# Antibody Fv substitutions against a family I36 peptidase inhibitor

A tyrosine on a target loop was the most distinctive residue of this site, lying among leucine and glutamate side chains from the antibody's first light-chain CDR. The target was a peptidase inhibitor family I36 protein from Actinomycetes, and the binder was an antibody Fv. All structures here were computed, and every change in binding was predicted rather than measured.

Target sequence: MRKIRTALAVAVGTAAAIVTLPGTSATAATTAWGSCVQGSVCFYTGSNGTGSVCAWSGADPDWTQGTSKCSWSQTKNVKSVWNRGTSSGYTGVAYYQWKDYTTRKGCTPQGGRGNLAGTYMLKSHRWVDGNCG

Starting design: VH: QVQLVQSGAEVKKPGASVKVSCKASGYTSTNNIIHWVRQAPGQGLEWMGNIYTLYGVPNYAEKFKNRVTMTRDTSISTAYMELSRLRSDDTAVYYCARLDLRRRETYWGQGTLVTVSS VL: DIVMTQSPLSLPVTPGEPASISCRSSQNLLLNEDEILLEWYLQKPGQSPQLLIYKASNRASGVPDRFSGSGSGTDFTLKISRVEAEDVGVYYCFQSVQAPETFGQGTKVEIK

Here is the predicted structure of the unmutated complex.
């Protein structure tokens, strides 16, 4: 019996009050590229899927607000991304320096993962339907 | 103009495998999503899985994931669906499709009838 | 998995009359804000399916304006303002928001 629980990423000390969707709390990845549930996009503070992680199953216009907060988004940079999204309506995830999809810093195609060219403090992301170019 | 042309009908015995091909023509991008959908006689459409051709990454419906393999050969613009350990209730028409909703277009193969009988 | 539930499953119609098909999803079909990843397909007898509506309310290329889609949240509707004989077939709703992607059971529309 397989029950899909999007109970990914329980922050230290704030477990049970988190919304049912992933991306509400930072979780340390125990192995490279850990804590990324299929259907999610996952952002890591270290290279090659290491460090703290925040994950979402959908777009978020402001990582610092709402029910899907990323606890480290105002204090740590993102270095790597894994796009495990499975929607056939889109082909990638774009991510942005500021809230409300402002100042695009990169895009990761669905199924792809890797290090960003730089290290950026990010505040929003959404799925896009063109090439990530 | 995009066309998807599938391999021909097959008759198989229970326990065998079938591999259906889907050749695309008329488009230039290797970054496509090819879906596989089947339809048993008198039944509705059933999504089996898809494959992202850029990375060769498949997604399978749970019902099929232990018996299905979806692959592609980008050099000949062809996707494949292989279903193993066939049973009589696998008798169906198998479609490949490119569902390019960004451009308001879908392209479907002509369907491949697979009959499983002893 | 996202379950897609259509009603009715059989819809006999008189040509020239309206028809309405309902589809309910087990969860919302949003990945981005405002974009509903719901499609409607028609499969005419003996044919491969064809796209009618994408993103819940947009007609695909070449689809007559008698077809319209609407809905939000988990409840969606396909309407045919005046059914024509060529509209017979099986109508399916479909979600493309996440794998496994799923069809409704189908609604068979036929002339009575």
């Amino acid at each position: 019996m397989r029950k899909i629980r999007t109970a990914l990423a329980v922050a230290v000390g704030t477990a049970a009050a988190i919304v049912t969707l992933p991306g509400t709390s930072a979780t340390a990845a125990t192995t490279a590229w850990g804590s990324c549930v299929q259907g999610s996009v996952c952002f890591y503070t270290g290279s090659n899927g290491t460090g703290s992680v925040c994950a979402w199953s959908g777009a978020d216009p402001d990582w610092t607000q709402g029910t899907s907060k990323c606890s480290w988004s105002q204090t740590k940079n993102v270095k790597s991304v894994w796009n495990r999204g499975t929607s056939s309506g889109y082909t990638g995830v774009a991510y942005y320096q500021w809230k409300d999809y402002t100042t695009r810093k990169g895009c990761t195609p669905q199924g792809g993962r890797g290090n960003l060219a730089g290290t950026y403090m990010l505040k929003s992301h959404r799925w896009v339907d063109g090439n990530c170019g | 103009q995009v066309q998807l042309v599938q391999s021909g009908a097959e008759v198989k015995k229970p326990g065998a495998s079938v591999k259906v091909s889907c050749k695309a023509s008329g488009y230039t991008s290797t970054n496509n999503i090819i879906h596989w959908v089947r339809q048993a006689p008198g039944q509705g459409l059933e999504w089996m899985g898809n494959i992202y051709t850029l990375y060769g990454v498949p997604n399978y419906a749970e019902k099929f994931k232990n018996r299905v393999t979806m692959t592609r050969d980008t050099s000949i613009s062809t996707a494949y669906m292989e279903l193993s350990r066939l049973r009589s209730d696998d008798t169906a028409v198998y479609y490949c499709a490119r569902l390019d909703l960004r451009r308001r277009e879908t392209y479907w193969g002509q369907g491949t009838l697979v009959t499983v009988s002893s | 998995d996202i379950v897609m539930t259509q009603s009715p499953l059989s819809l006999p119609v008189t040509p020239g009359e309206p028809a309405s098909i309902s589809c309910r999803s087990s969860q919302n079909l949003l990945l981005n804000e405002d974009e509903i990843l719901l499609e409607w397909y028609l499969q005419k007898p003996g044919q491969s399916p064809q796209l009618l509506i994408y993103k819940a309310s947009n007609r695909a290329s070449g689809v007559p304006d008698r077809f319209s889609g609407s809905g939000s949240g988990t409840d969606f509707t396909l309407k045919i303002s005046r059914v024509e004989a060529e509209d017979v077939g099986v109508y399916y709703c479909f979600q493309s928001v996440q794998a496994p992607e799923t069809f409704g059971q189908g609604t068979k529309v036929e002339i009575k």

HC and LC mark residues of the binder's heavy and light chains, and unprefixed residues belong to the target. Numbering is sequential along each chain and follows no antibody scheme. Each design was built on and compared with the reference, meaning the best design up to that point.

At the start, CDR-L1 met the tyrosine, Y90, along with A59, P61, Y101 and W127. CDR-L3 ran along the loop from T86 to S88, and CDR-H2 lay against the stretch from P109 to G112.

Design 1. LC S96->N changed a CDR-L3 serine whose backbone hydrogen-bonded to S87 and to the backbone of S88. The design outperformed the starting Fv in silico and became the reference. The asparagine kept the same bonds, while HC N59 came to rest against T86 and HC L101 against D129. Since the new side chain added no steady contact of its own, it may have helped indirectly, by adjusting how the neighbouring loops sat.

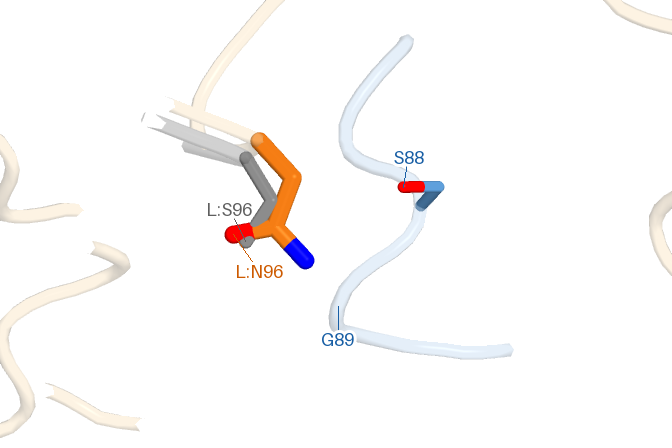
LC S96->N is shown with target S88 and G89, with the old side chain in gray, the new one in orange and target residues in blue. In every panel, a dashed line is a polar contact in that particular model; the text follows the consensus of the predictions, so the two can differ.

Design 2. HC L99->V shortened a CDR-H3 leucine that only grazed S88. The result was a predicted gain, and the substitution was carried forward. Valine touched S88 just as lightly, so the contacts did not explain the result. A smaller, beta-branched residue may have suited the base of the loop better.

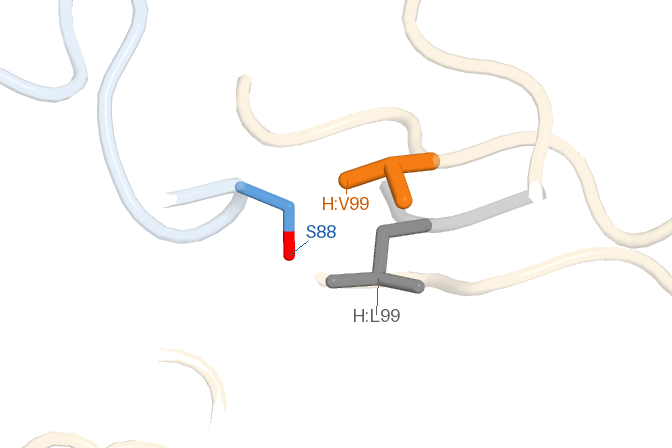
HC L99->V is shown with target S88.

Design 3. LC D34->F put an aromatic ring in place of a CDR-L1 aspartate that had no lasting contact with the target. It underperformed in silico and was dropped. The phenylalanine found no partner either, and the adjacent LC E35 now lay close to D129. Repulsion between these carboxylates was one plausible cause, and a change in the loop's shape was another.

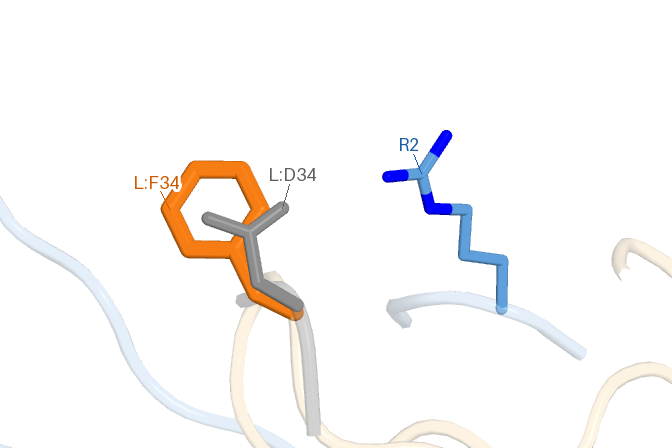
LC D34->F is shown with target R2.

Design 4. LC V97->S replaced a CDR-L3 valine that brushed S87. Predicted binding was essentially unchanged, and the reference stood. The serine also brushed S87, while LC N96 gained a hydrogen bond to S88 and LC E33 lost its packing against P61. These shifts may have offset each other.

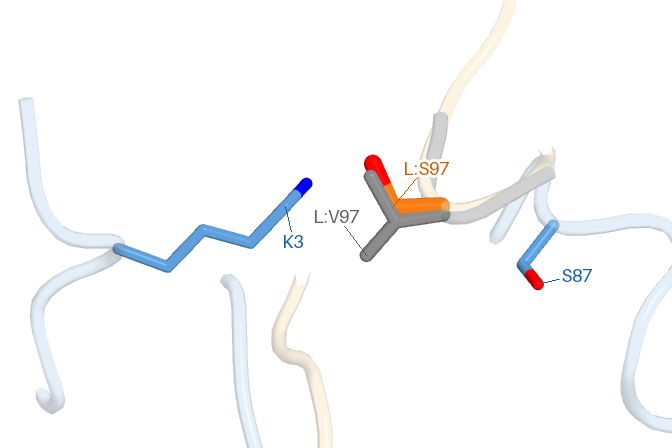
LC V97->S is shown with target K3 and S87.

Design 5. HC I33->V + HC Y52->F altered CDR-H1 and CDR-H2 together. The isoleucine had rested on S88, and the tyrosine had hydrogen-bonded to the backbone of T86 and S87 while leaning on Q110. The pair brought a predicted gain and became the new reference. Valine still met S88, and phenylalanine, without the hydrogen bonds, lay against T86, S87, S88 and Q110. Removing the hydroxyl perhaps let the ring settle along the loop with no polar group to bury, but neither substitution was tested alone, so neither could take the credit.

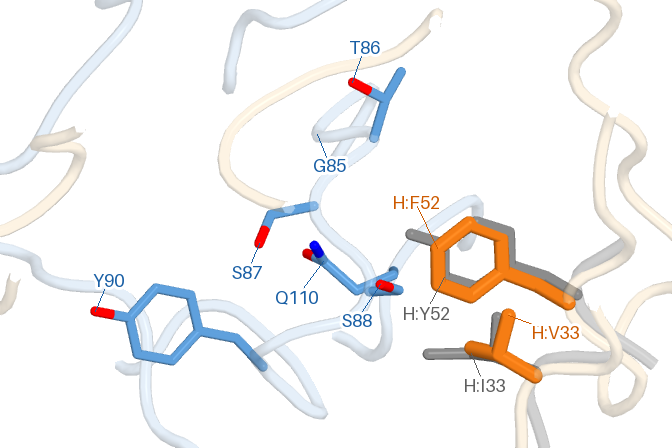
HC I33->V + HC Y52->F are shown with target G85, T86, S87, S88, Y90 and Q110.

Design 6. HC L54->V trimmed a CDR-H2 leucine that lay against P109. The design came out level with the reference in silico and was not kept. The shorter valine made no stable contact with the target, which suggested that the leucine's contact with P109 contributed little.

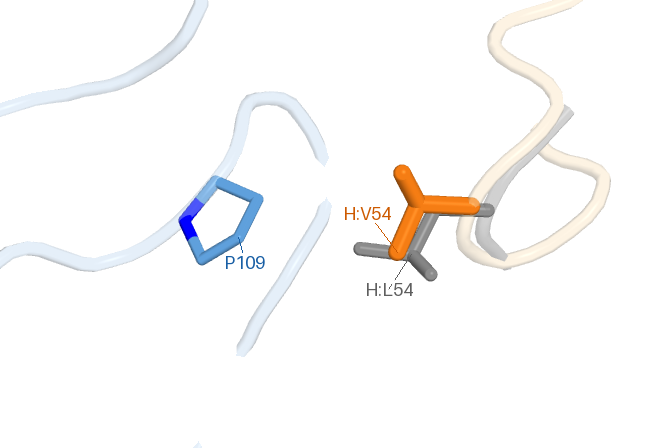
HC L54->V is shown with target P109.

Design 7. HC N59->Y enlarged a CDR-H2 asparagine that hydrogen-bonded to Q38 and rested on T86. No clear change was predicted, so the asparagine stayed. Tyrosine packed against both Q38 and T86 but lacked the hydrogen bond, and LC E35 picked up packing against Y90. The added surface contact may have roughly repaid the lost polar one.

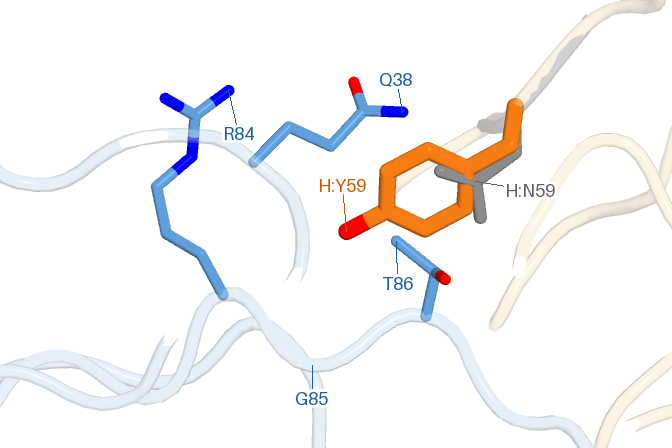
HC N59->Y is shown with target Q38, R84, G85 and T86.

Design 8. HC L54->Q + LC L30->F replaced the CDR-H2 leucine on P109 and a CDR-L1 leucine whose backbone hydrogen-bonded to K3. Together they matched the reference in silico, and neither was carried forward. Glutamine still lay against P109, whereas phenylalanine had no persistent target contact. The K3 bond thus seemed dispensable, although opposing effects within the pair could not be excluded.

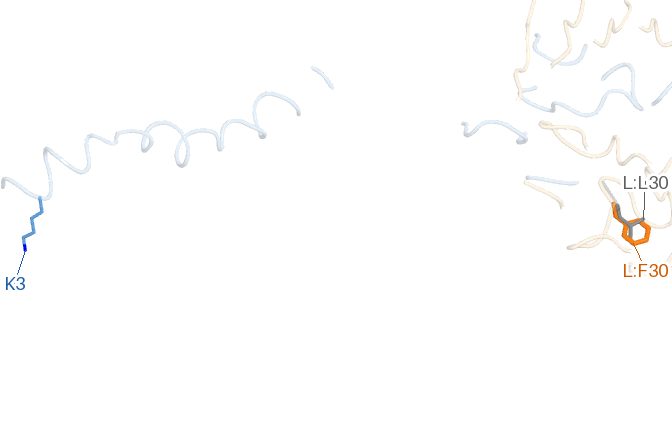
LC L30->F is shown with target K3.

Design 9. HC L101->K introduced a positive charge where a CDR-H3 leucine touched G89, Y90 and D129. There was neither a predicted gain nor a loss, and the leucine remained. Lysine lay against G89, T91 and D129, giving up Y90 and forming no salt bridge with the aspartate. Its long aliphatic stem probably served much as the leucine had.

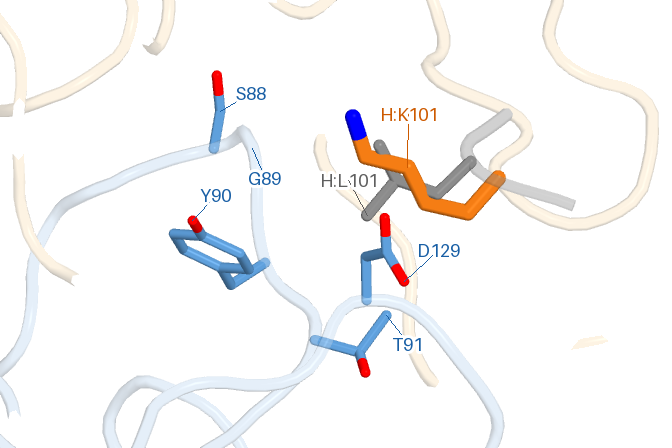
HC L101->K is shown with target S88, G89, Y90, T91 and D129.

Design 10. HC F52->L exchanged the ring that covered T86, S87, S88 and Q110 for a branched aliphatic side chain. A predicted loss followed, and the reference kept its phenylalanine. Leucine reached only Q110. In addition, HC N59 lost its hold on Q38 and T86, and HC L101 left Y90, while HC N31 gained a contact with N131. Hydrophobicity alone was apparently insufficient here, and the breadth of the ring may also have steadied the surrounding contacts.

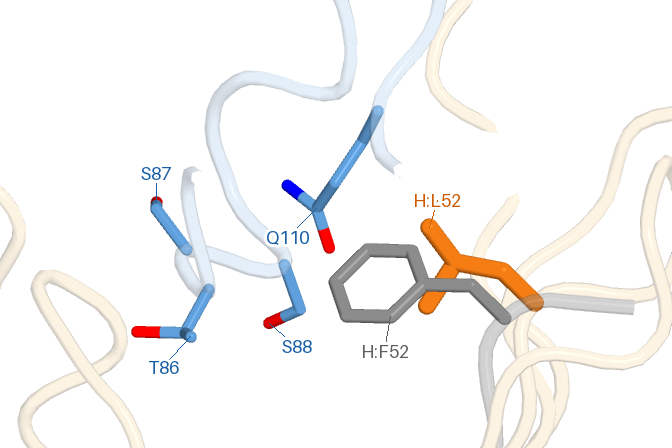
HC F52->L is shown with target T86, S87, S88 and Q110.

Design 11. LC N28->R replaced a CDR-L1 asparagine that had only glancing contact with K3. In silico the design performed about as well as the reference, which was retained. The arginine did not engage the target, as might be expected at a rim position where a long, charged side chain can face solvent.

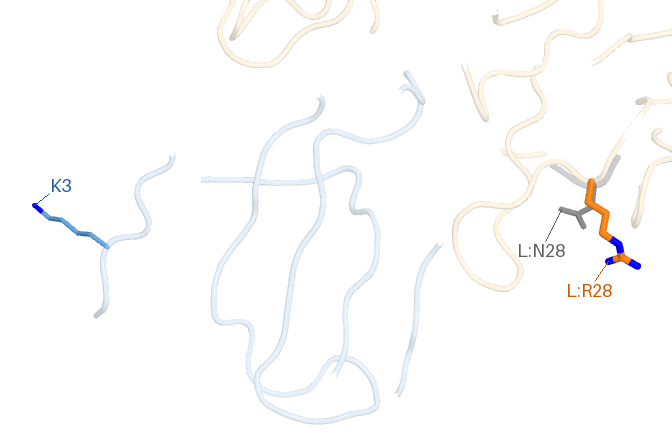
LC N28->R is shown with target K3.

Design 12. LC E35->A removed a CDR-L1 carboxylate that hydrogen-bonded to Y90. This design underperformed the reference in silico and was set aside. Alanine made only faint contact with Y90 and had no side-chain acceptor for its hydroxyl. The missing hydrogen bond was the simplest explanation.

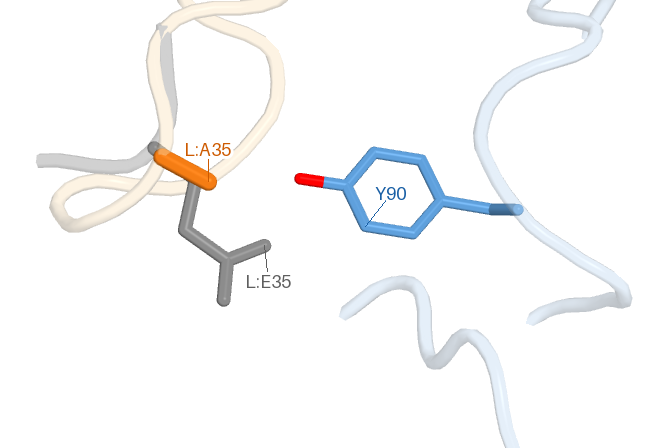
LC E35->A is shown with target Y90.

Design 13. LC L30->E placed an acid at the position where leucine had bonded to K3 through its backbone. Predicted binding stayed about the same, and the substitution was not adopted. Despite their opposite charges, the glutamate formed no lasting contact with K3, and the backbone bond disappeared. As in design 8, that bond appeared to matter little.

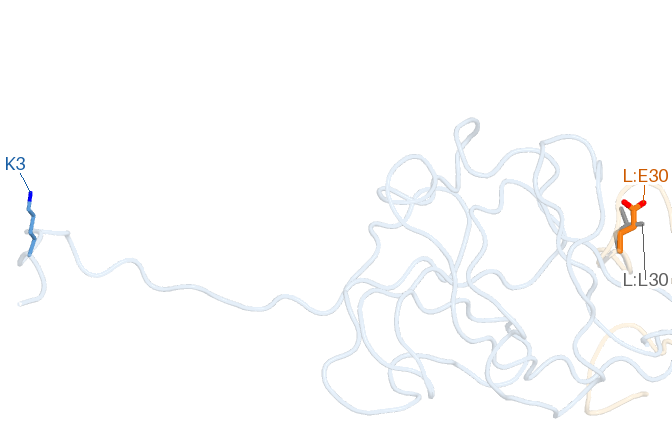
LC L30->E is shown with target K3.

Design 14. LC L31->I swapped in an isomer of the CDR-L1 leucine that sat against Y90 and W127 and paired its backbone with that of A59. The design tied with the reference in silico, so the leucine was kept. Isoleucine preserved all of these contacts, although LC E33 slipped off P61. The aromatic patch seemed to accept either branching pattern.

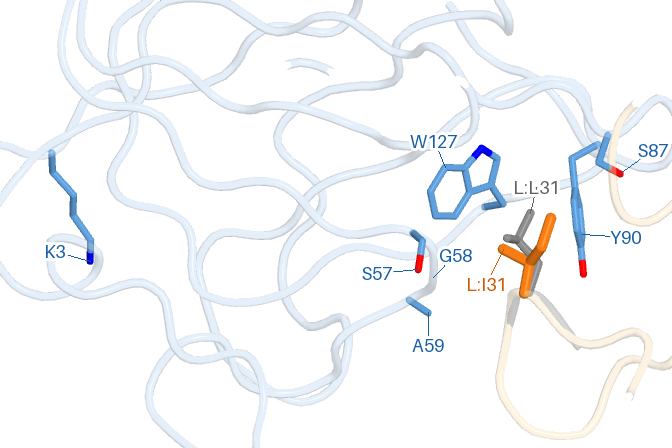
LC L31->I is shown with nearby target residues, including A59, Y90 and W127.

The best design overall was design 5, which carried LC S96->N + HC L99->V + HC I33->V + HC Y52->F. It outperformed the starting Fv in silico by a wide margin, and its interface was predicted with confidence.

Final design: VH: QVQLVQSGAEVKKPGASVKVSCKASGYTSTNNVIHWVRQAPGQGLEWMGNIFTLYGVPNYAEKFKNRVTMTRDTSISTAYMELSRLRSDDTAVYYCARVDLRRRETYWGQGTLVTVSS VL: DIVMTQSPLSLPVTPGEPASISCRSSQNLLLNEDEILLEWYLQKPGQSPQLLIYKASNRASGVPDRFSGSGSGTDFTLKISRVEAEDVGVYYCFQNVQAPETFGQGTKVEIK

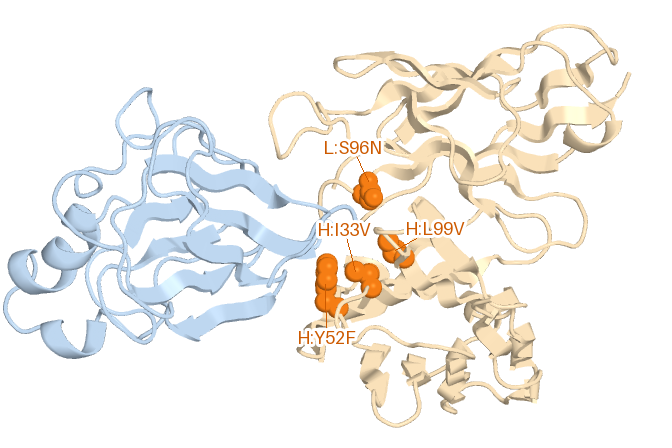
The whole final complex is shown with the target in pale blue, the binder in pale orange and the side chains that differ from the start as orange spheres.

The predictions favored a binder that surrounded Y90 and closely followed the loop from T86 to S88. Around Y90, they favored a hydrogen-bond acceptor with the reach of glutamate at LC 35, and a branched hydrophobic residue at LC 31, either leucine or isoleucine, that also met W127. Along the loop, they favored an aromatic ring at HC 52, with the best result coming from phenylalanine paired with valine at HC 33. Hydrogen bonds from LC N96, LC A99 and LC E101 completed that part of the modelled interface, though the last two positions were never varied. Asparagine at LC 96 and valine at HC 99 were also preferred, possibly for their effects on loop shape.

The substitutions tried at HC 54, HC 59, HC 101, LC 28, LC 30 and LC 97 made little predicted difference, even those that put an opposite charge near K3 or D129. The changes to avoid, according to the predictions, were trading the HC 52 ring for leucine, cutting LC E35 back to alanine, and replacing LC D34 with phenylalanine, even though that aspartate had no steady contact with the target.